# Side-chain swaps in an antibody Fv against an HPr family phosphocarrier protein

The target is an HPr family phosphocarrier protein from Chloroflexota, or possibly one domain of it: MNQSEPLHTQVTITHPLGLHLRMSKDMVHVANQYRATITAQNLTRQSPVVDVKSILQLMRLQARQGHTIQLHAQGPDAREALHALRSLLETPPVVPSL

The starting design is an antibody Fv: VH: EVQLVQSGAEVKKPGSSVKVSCKASGYTFRVYHISWVRQAPGQGLEWMGEILAYVNLLYYAQKFQGRVTITADESTSTAYMELSSLRSEDTAVYYCARSLNEDSPDLDYWGQGTLVTVSS VL: NFMLTQPHSVSESPGKTVTISCTRSSGSFGGAYFQWYQQRPGSAPTTVIYRNTNRPSGVPDRFSGSIDSSSNSASLTISGLKTEDEADYYCQSDDLINFIEVFGGGTKLTVL

Structure prediction before any mutation:
Amino acid sequence: MNQSEPLHTQVTITHPLGLHLRMSKDMVHVANQYRATITAQNLTRQSPVVDVKSILQLMRLQARQGHTIQLHAQGPDAREALHALRSLLETPPVVPSL
Amino acid sequence: EVQLVQSGAEVKKPGSSVKVSCKASGYTFRVYHISWVRQAPGQGLEWMGEILAYVNLLYYAQKFQGRVTITADESTSTAYMELSSLRSEDTAVYYCARSLNEDSPDLDYWGQGTLVTVSS
Amino acid sequence: NFMLTQPHSVSESPGKTVTISCTRSSGSFGGAYFQWYQQRPGSAPTTVIYRNTNRPSGVPDRFSGSIDSSSNSASLTISGLKTEDEADYYCQSDDLINFIEVFGGGTKLTVL
């Protein structure tokens, strides 16, 4: 069990609406597919550290466009958990003009 | 214009499976959730599940867990819903609908519906 | 899971106002928004209210939505009722704990 140090990464929120309710729900659902402990902090707001597996806690992140979010994960699947969360957050949805 | 076009009506026997397609056009398919909602004759709307294609994120209603499989093919902009072990109670119109990828999950565009009839 | 309860039917005369209620059954108030869909016979549903109070483009301003957090409920109000408003109306909200969408049982609006 040599996974005592948490893995971490930073993501800048690029979506014009920030980390809105739909994206927050998707983040929680992604996080809940992994065994790792996953936390986040909005570094731009100096927010409290929140549990990414709790929608109520995650909503306190109050991340807006341009904010930098630090993610931490610790556990047997921590690397895959962070990869999945980065993939979700770094591919901002674009509503095409019709 | 945004369109969701579903496959045609099907008649199935109990115990079989059905796979309904939902082809999307007029928007960036991979970044919107596609939900599946059914409606039995004379009954209300029943949510079955949804998919977000670019990360293959799946949600299923507990009632259908184990019988429903939702998939998406980004190359054809098509979502699929497969329901197995069909029963007469599964006779319904099956809709796909697009969820906005914004602060609220509302179903802003709906397919025309696919009638699936399960009879012996 | 929670349930959304709507009256089975409501009726009112043209020009009057009708209100359709939608009550969430869980004991704790959720943070999720309420949506309202209109469904005419033989057609797919269309959105008339999203995020509790907002109207999509093309929906007349005589349609309005509201919430009452003390009673854990939402309401759709249609003023200046027209015969074309005769339809089935469904409320919808998310279960943010179980990650599912929940529809109400539907309300048949009859315009007499």

Numbering runs sequentially along each chain, without an antibody scheme. Binder residues carry a VH or VL label, and unlabelled residues belong to the target. All structures and binding effects here are computed, and none has been measured.

The site centres on a target helix bearing Arg22, Lys25, Asp26 and His29. At the start, VH Glu50 forms salt bridges with Arg22 and Lys25, and VL Asp94 also pairs with Lys25. VH His33 and VH Tyr59 hydrogen-bond to Asp26, while VH Tyr54 rests against Leu88 and Thr91. Each trial alters the best design so far, called the template.

## Trial 1: VH L100E and VH E102D

Together, VH L100E and VH E102D are predicted to be harmless. VH residue 100 only grazes Arg22 as either leucine or glutamate. The shorter acid at VH 102 trades packing on Leu17 for packing and a hydrogen bond with His15, apparently an even exchange. Neither swap is kept.

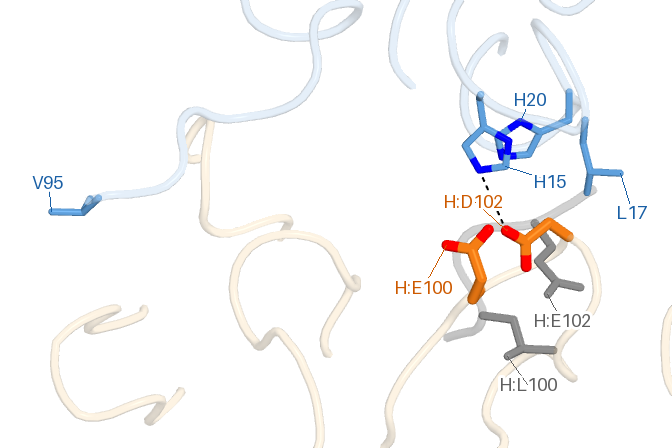
VH L100E and VH E102D, with old side chains gray, new ones orange, and target His15, Leu17, His20 and Val95 blue. In every panel, a dashed line is a polar contact in that particular model; only those that persist from model to model count as bonds in the text.

## Trial 2: VH G26W

VH G26W is expected to leave affinity about the same. Tryptophan, like the glycine before it, merely brushes Leu98 at the target's C-terminus, so its large ring adds no real packing. The template is unchanged.

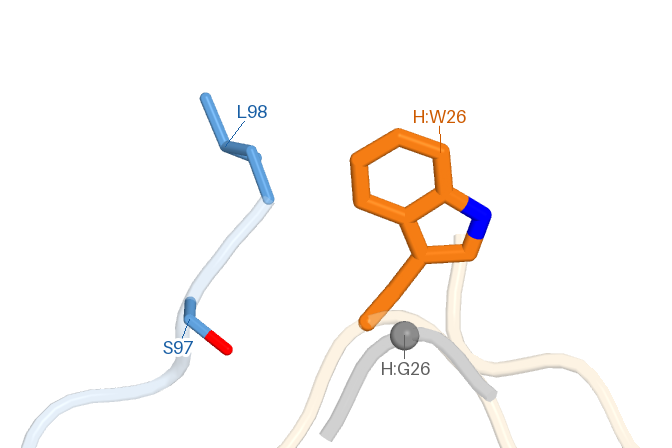
VH G26W beside target Ser97 and Leu98.

## Trial 3: VH L57R

VH L57R underperforms badly in silico and is dropped. The leucine lies against Asp26, His29 and Val30, whereas the arginine variant cannot be placed reliably on the target. A long, charged side chain may fit this spot poorly even with an acid nearby, though no dependable structure confirms that.

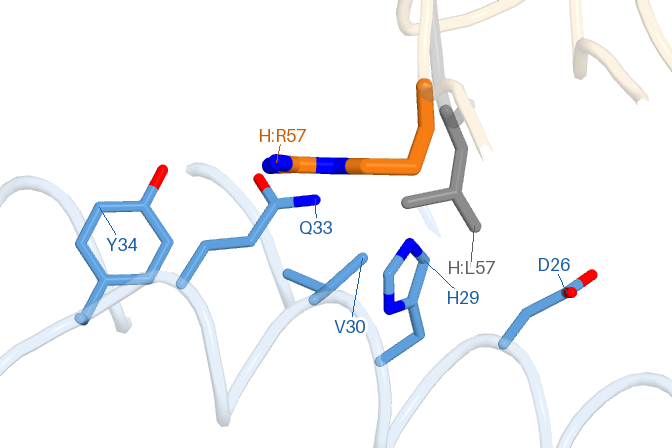
VH L57R, overlaid on the template's pose, with target Asp26, His29, Val30, Gln33 and Tyr34.

## Trial 4: VH S99G and VL F29Y

The pairing of VH S99G with VL F29Y performs on a par with the template in silico and is not retained. Glycine gives up the serine's hydrogen bond to Arg22, but the backbone of VH Leu100 gains one, which may compensate. Neither ring at VL 29 makes lasting contact with the target here.

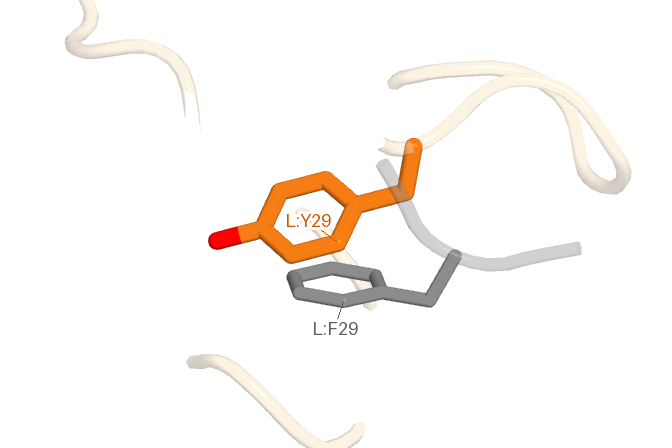
VL F29Y, with no target residue near enough to draw.

## Trial 5: VH P105D

VH P105D is expected to enhance affinity. Where the proline in CDR-H3 hardly reaches Arg22, aspartate packs against it and forms salt bridges with both Arg22 and Lys25. The likely benefit is charge complementarity, with one carboxylate serving two basic side chains a helical turn apart. This variant becomes the template.

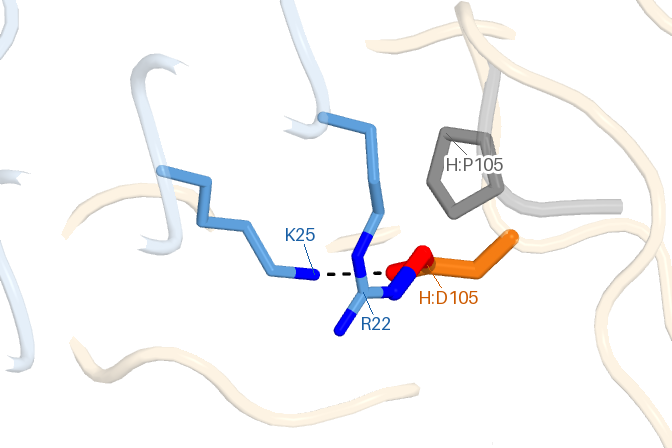
VH P105D with target Arg22 and Lys25.

## Trial 6: VH N101S

Predicted affinity holds steady with VH N101S. The asparagine only skims Arg22, and serine has no stable contact. Nearby, packing on Leu17 passes from VH Glu102 to VH Asp103, and hydrogen bonds to His20 and the Leu21 backbone disappear at no evident cost. The swap is not carried forward.

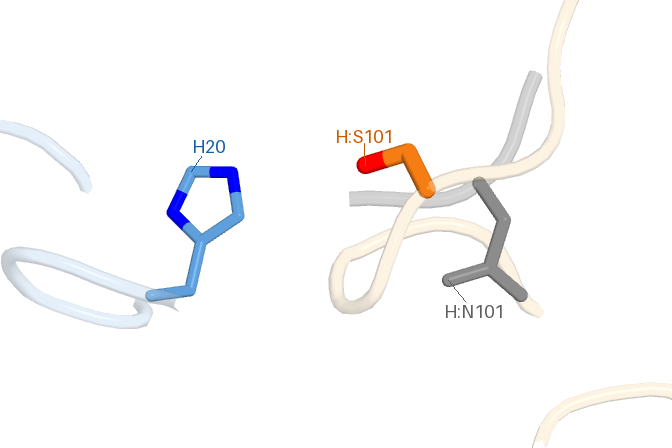
VH N101S near target His20.

## Trial 7: VH Y54S and VH D105G

With VH Y54S and VH D105G, the design is expected to be a much weaker binder. Serine loses the tyrosine's packing on Leu88 and Thr91 and its hydrogen bond to the Leu88 backbone. Glycine removes the aspartate's salt bridges, and the links from VH His33 to Arg22 and VL Asp94 to Lys25 also go. New CDR-H1 packing on Thr91 and Val94 does not make up the difference. Either swap could account for much of the loss, and both are discarded.

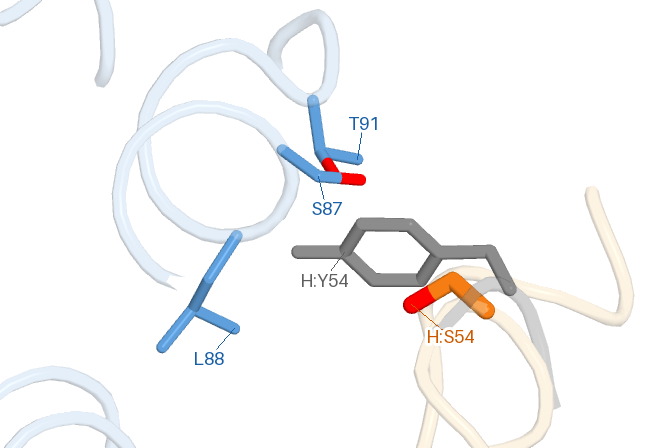
VH Y54S with target Ser87, Leu88 and Thr91.

## Trial 8: VH Y59H

VH Y59H is predicted to be very harmful. Histidine still leans on His29 but lacks the tyrosine's packing on Lys25 and hydrogen bond to Asp26. The longer reach and hydroxyl of tyrosine therefore seem important, and contacts gained elsewhere with Val94 and His20 are no substitute. The template keeps its tyrosine.

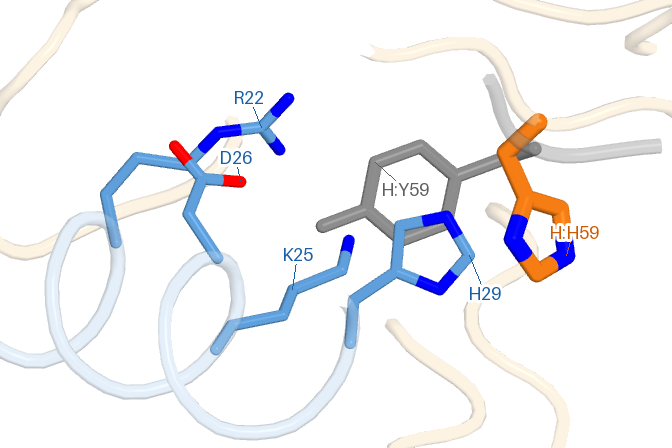
VH Y59H with target Arg22, Lys25, Asp26 and His29.

## Trial 9: VH H33W and VH D103I

Combining VH H33W and VH D103I is expected to reduce affinity sharply. In the template, VH His33 packs on Arg22 and hydrogen-bonds to Arg22 and Asp26, while VH Asp103 bonds to the Leu21 backbone. The variant has no trustworthy binding pose. Tryptophan may crowd the polar centre, and an isoleucine side chain cannot hydrogen-bond, but their effects cannot be separated. Neither is kept.

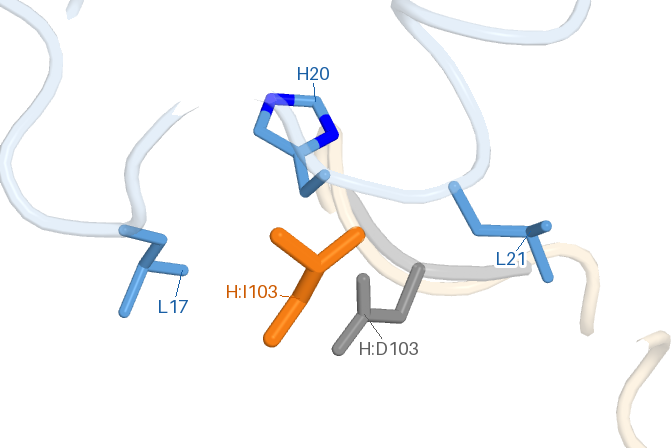
VH D103I with target Leu17, His20 and Leu21.

## Trial 10: VH R30K

VH R30K is predicted to be harmless and is not adopted. The swap preserves the charge and loses only a glancing contact with Thr91, as might be expected at the rim of an interface. VH Tyr32 gains packing on Val95 without apparent benefit.

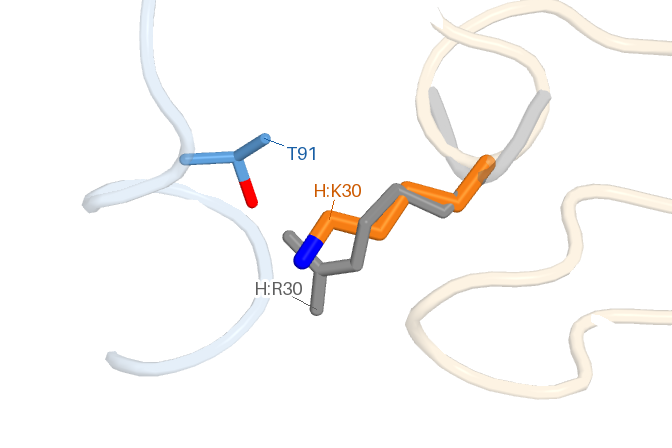
VH R30K near target Thr91.

## Trial 11: VH E102D and VH D105P

The variant carrying VH E102D and VH D105P underperforms in silico, so the template stands. Restoring proline removes that position's salt bridges to Arg22 and Lys25. VH Asp102 loses the glutamate's packing on Leu17 and its backbone hydrogen bonds to His20 and Arg22, and VH Val55 leaves Ser87. Trials 1 and 5 point to the proline as the likelier cause.

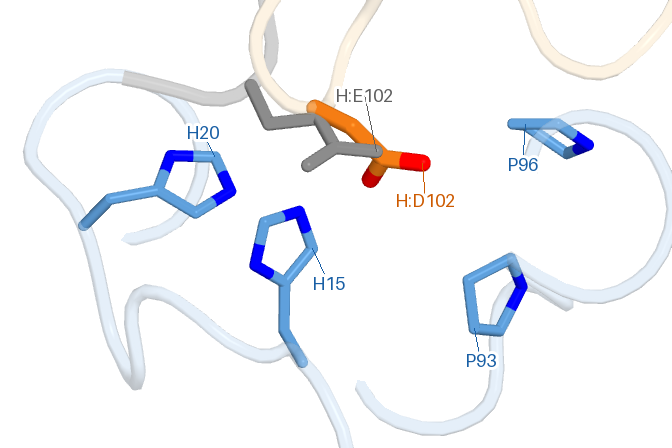
VH E102D, with the template overlaid on the variant's pose, near target His15, His20, Pro93 and Pro96.

## Trial 12: VL F99L

VL F99L outperforms the template in silico and takes its place. Phenylalanine covers Lys25 and Val28, whereas leucine sits against Val28 and His29. VH Tyr59 also gains a hydrogen bond to the Lys25 backbone. The smaller hydrophobic side chain may let both chains settle more snugly along the helix.

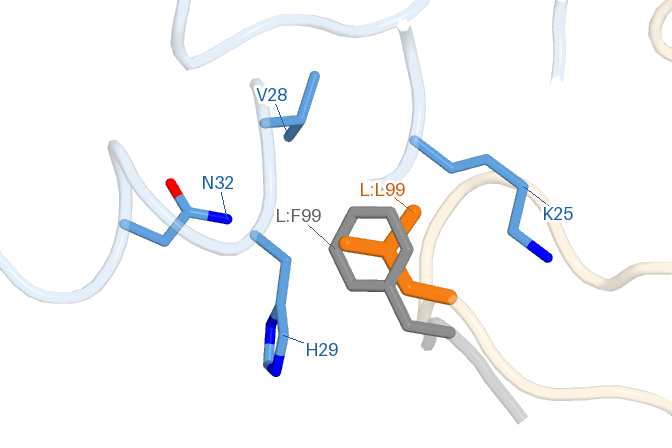
VL F99L with target Lys25, Val28, His29 and Asn32.

## Trial 13: VH E102S

No real change in affinity is expected from VH E102S. Packing on Leu17 and a backbone hydrogen bond to His20 give way to a bond between the serine's main chain and that of Arg22, and VH Asp105 adds packing on Lys25. The glutamate side chain appears dispensable, though it stays in the template.

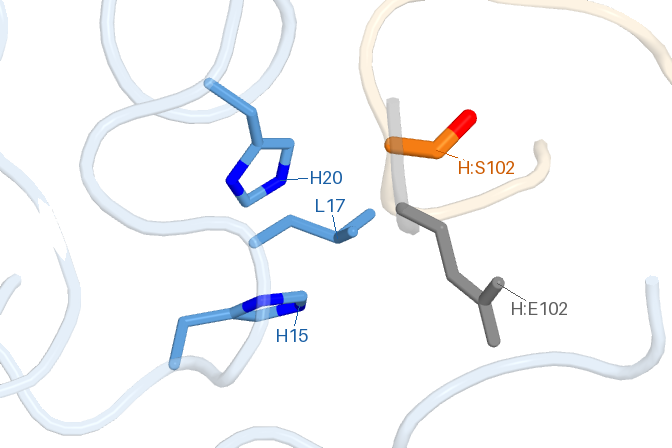
VH E102S with target His15, Leu17 and His20.

## Trial 14: VH D108G and VL G31I

VH D108G and VL G31I are jointly predicted to be helpful, and both enter the template. Isoleucine reaches Leu56 from a CDR-L1 position that had no steady contact, while VH residue 108 stays off the target in either form. VH Glu102 leaves Leu17 and His20 to hydrogen-bond with His15, which VH Asp103 now also engages. The hydrophobic contact is a plausible source of the gain, but glycine might contribute by letting CDR-H3 rearrange, so neither swap can be credited alone.

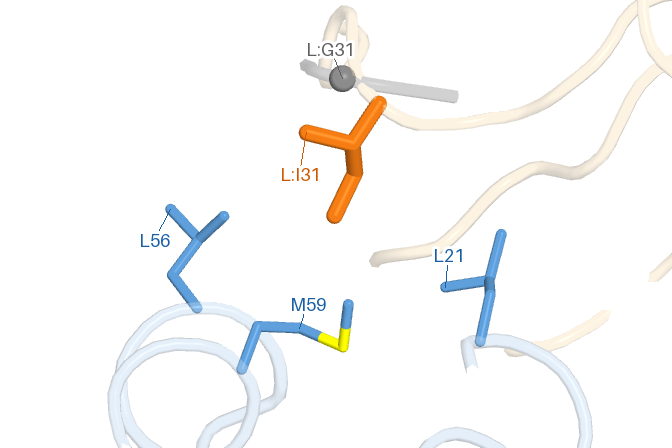
VL G31I with target Leu21, Leu56 and Met59.

## Trial 15: VH Y54N and VL L99S

A design with VH Y54N and VL L99S is expected to be a weaker binder. Asparagine keeps a hydrogen bond to Thr91 but loses the one to the Leu88 backbone, along with the ring's packing on Leu88, Thr91 and Pro92. Serine gives up the leucine's hold on Val28 and His29. Outlying contacts also shift from Pro92 and Val95 to Val94. Lost nonpolar surface at either position probably explains the decline, and both swaps are dropped.

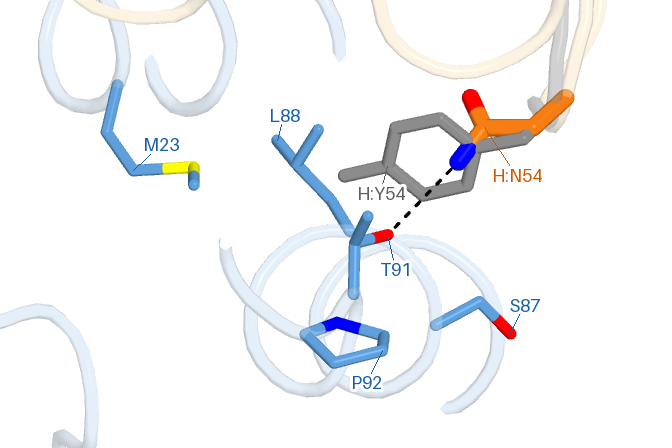
VH Y54N with target Met23, Ser87, Leu88, Thr91 and Pro92.

## Trial 16: VH Y59E and VL R51G

VH Y59E with VL R51G is predicted to be harmful, and neither is kept. Glutamate packs on and hydrogen-bonds to His29 but loses the tyrosine's bonds to Arg22, Lys25 and Asp26. VH Glu50 ends up near the like-charged Asp26, and VH Asp105 loses its salt bridge to Arg22. VL Arg51 only grazes Leu17, so the missing tyrosine is the likelier cause, consistent with trial 8.

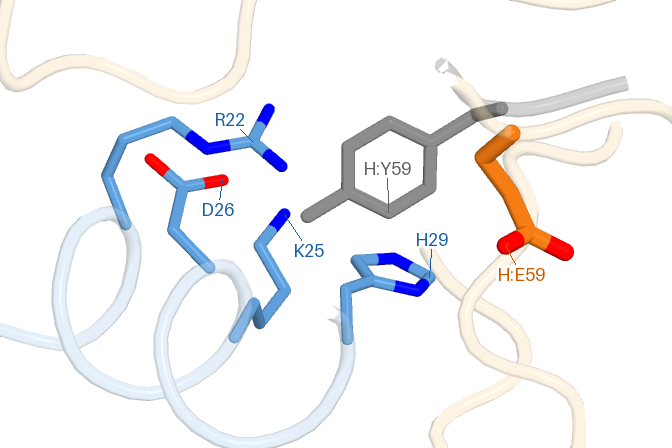
VH Y59E with target Arg22, Lys25, Asp26 and His29.

## The design with VH P105D, VH D108G, VL G31I and VL F99L

The best design overall is the template from trial 14: VH: EVQLVQSGAEVKKPGSSVKVSCKASGYTFRVYHISWVRQAPGQGLEWMGEILAYVNLLYYAQKFQGRVTITADESTSTAYMELSSLRSEDTAVYYCARSLNEDSDDLGYWGQGTLVTVSS VL: NFMLTQPHSVSESPGKTVTISCTRSSGSFGIAYFQWYQQRPGSAPTTVIYRNTNRPSGVPDRFSGSIDSSSNSASLTISGLKTEDEADYYCQSDDLINLIEVFGGGTKLTVL

It is expected to be a much stronger binder than the starting Fv, and its interface is modelled with confidence.

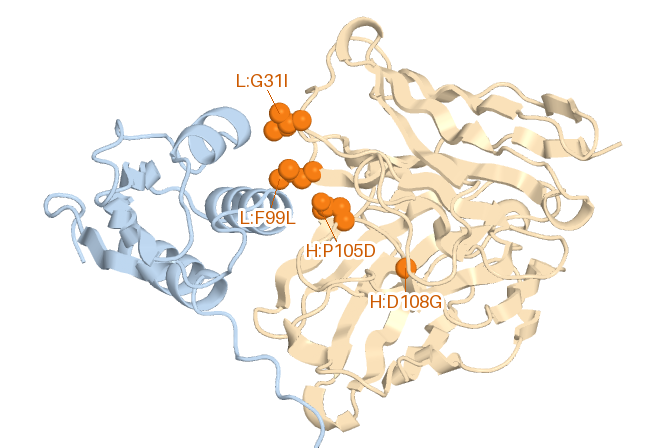
The whole final complex, with the target pale blue, the binder pale orange and side chains that differ from the start as orange spheres.

## What this target wants from a binder

The predictions favor acidic side chains facing Arg22 and Lys25. Aspartate at VH 105 has the most direct support, and it works alongside VH Glu50, VL Asp94 and VL Glu101. Asp26 takes hydrogen bonds from VH His33 and VH Tyr59, so the preference for acids does not appear to extend along the whole helix.

Around this polar centre, the models favor hydrophobic packing: leucines at VH 57 and VL 99 against the stretch from Val28 to Val30, and tyrosine at VH 54 against Leu88 and Thr91. Isoleucine at VL 31 extends the interface to Leu56. The evidence for VH 33, VH 54 and VL 31 comes only from paired swaps.

The predictions argue against arginine at VH 57, replacing VH Tyr59 and removing the acid at VH 105. Less directly, they discourage small polar residues at VH 54 and VL 99, and tryptophan at VH 33 combined with isoleucine at VH 103. VH positions 26, 30 and 99 to 102 look more tolerant, but the swaps tried there offer no predicted gain.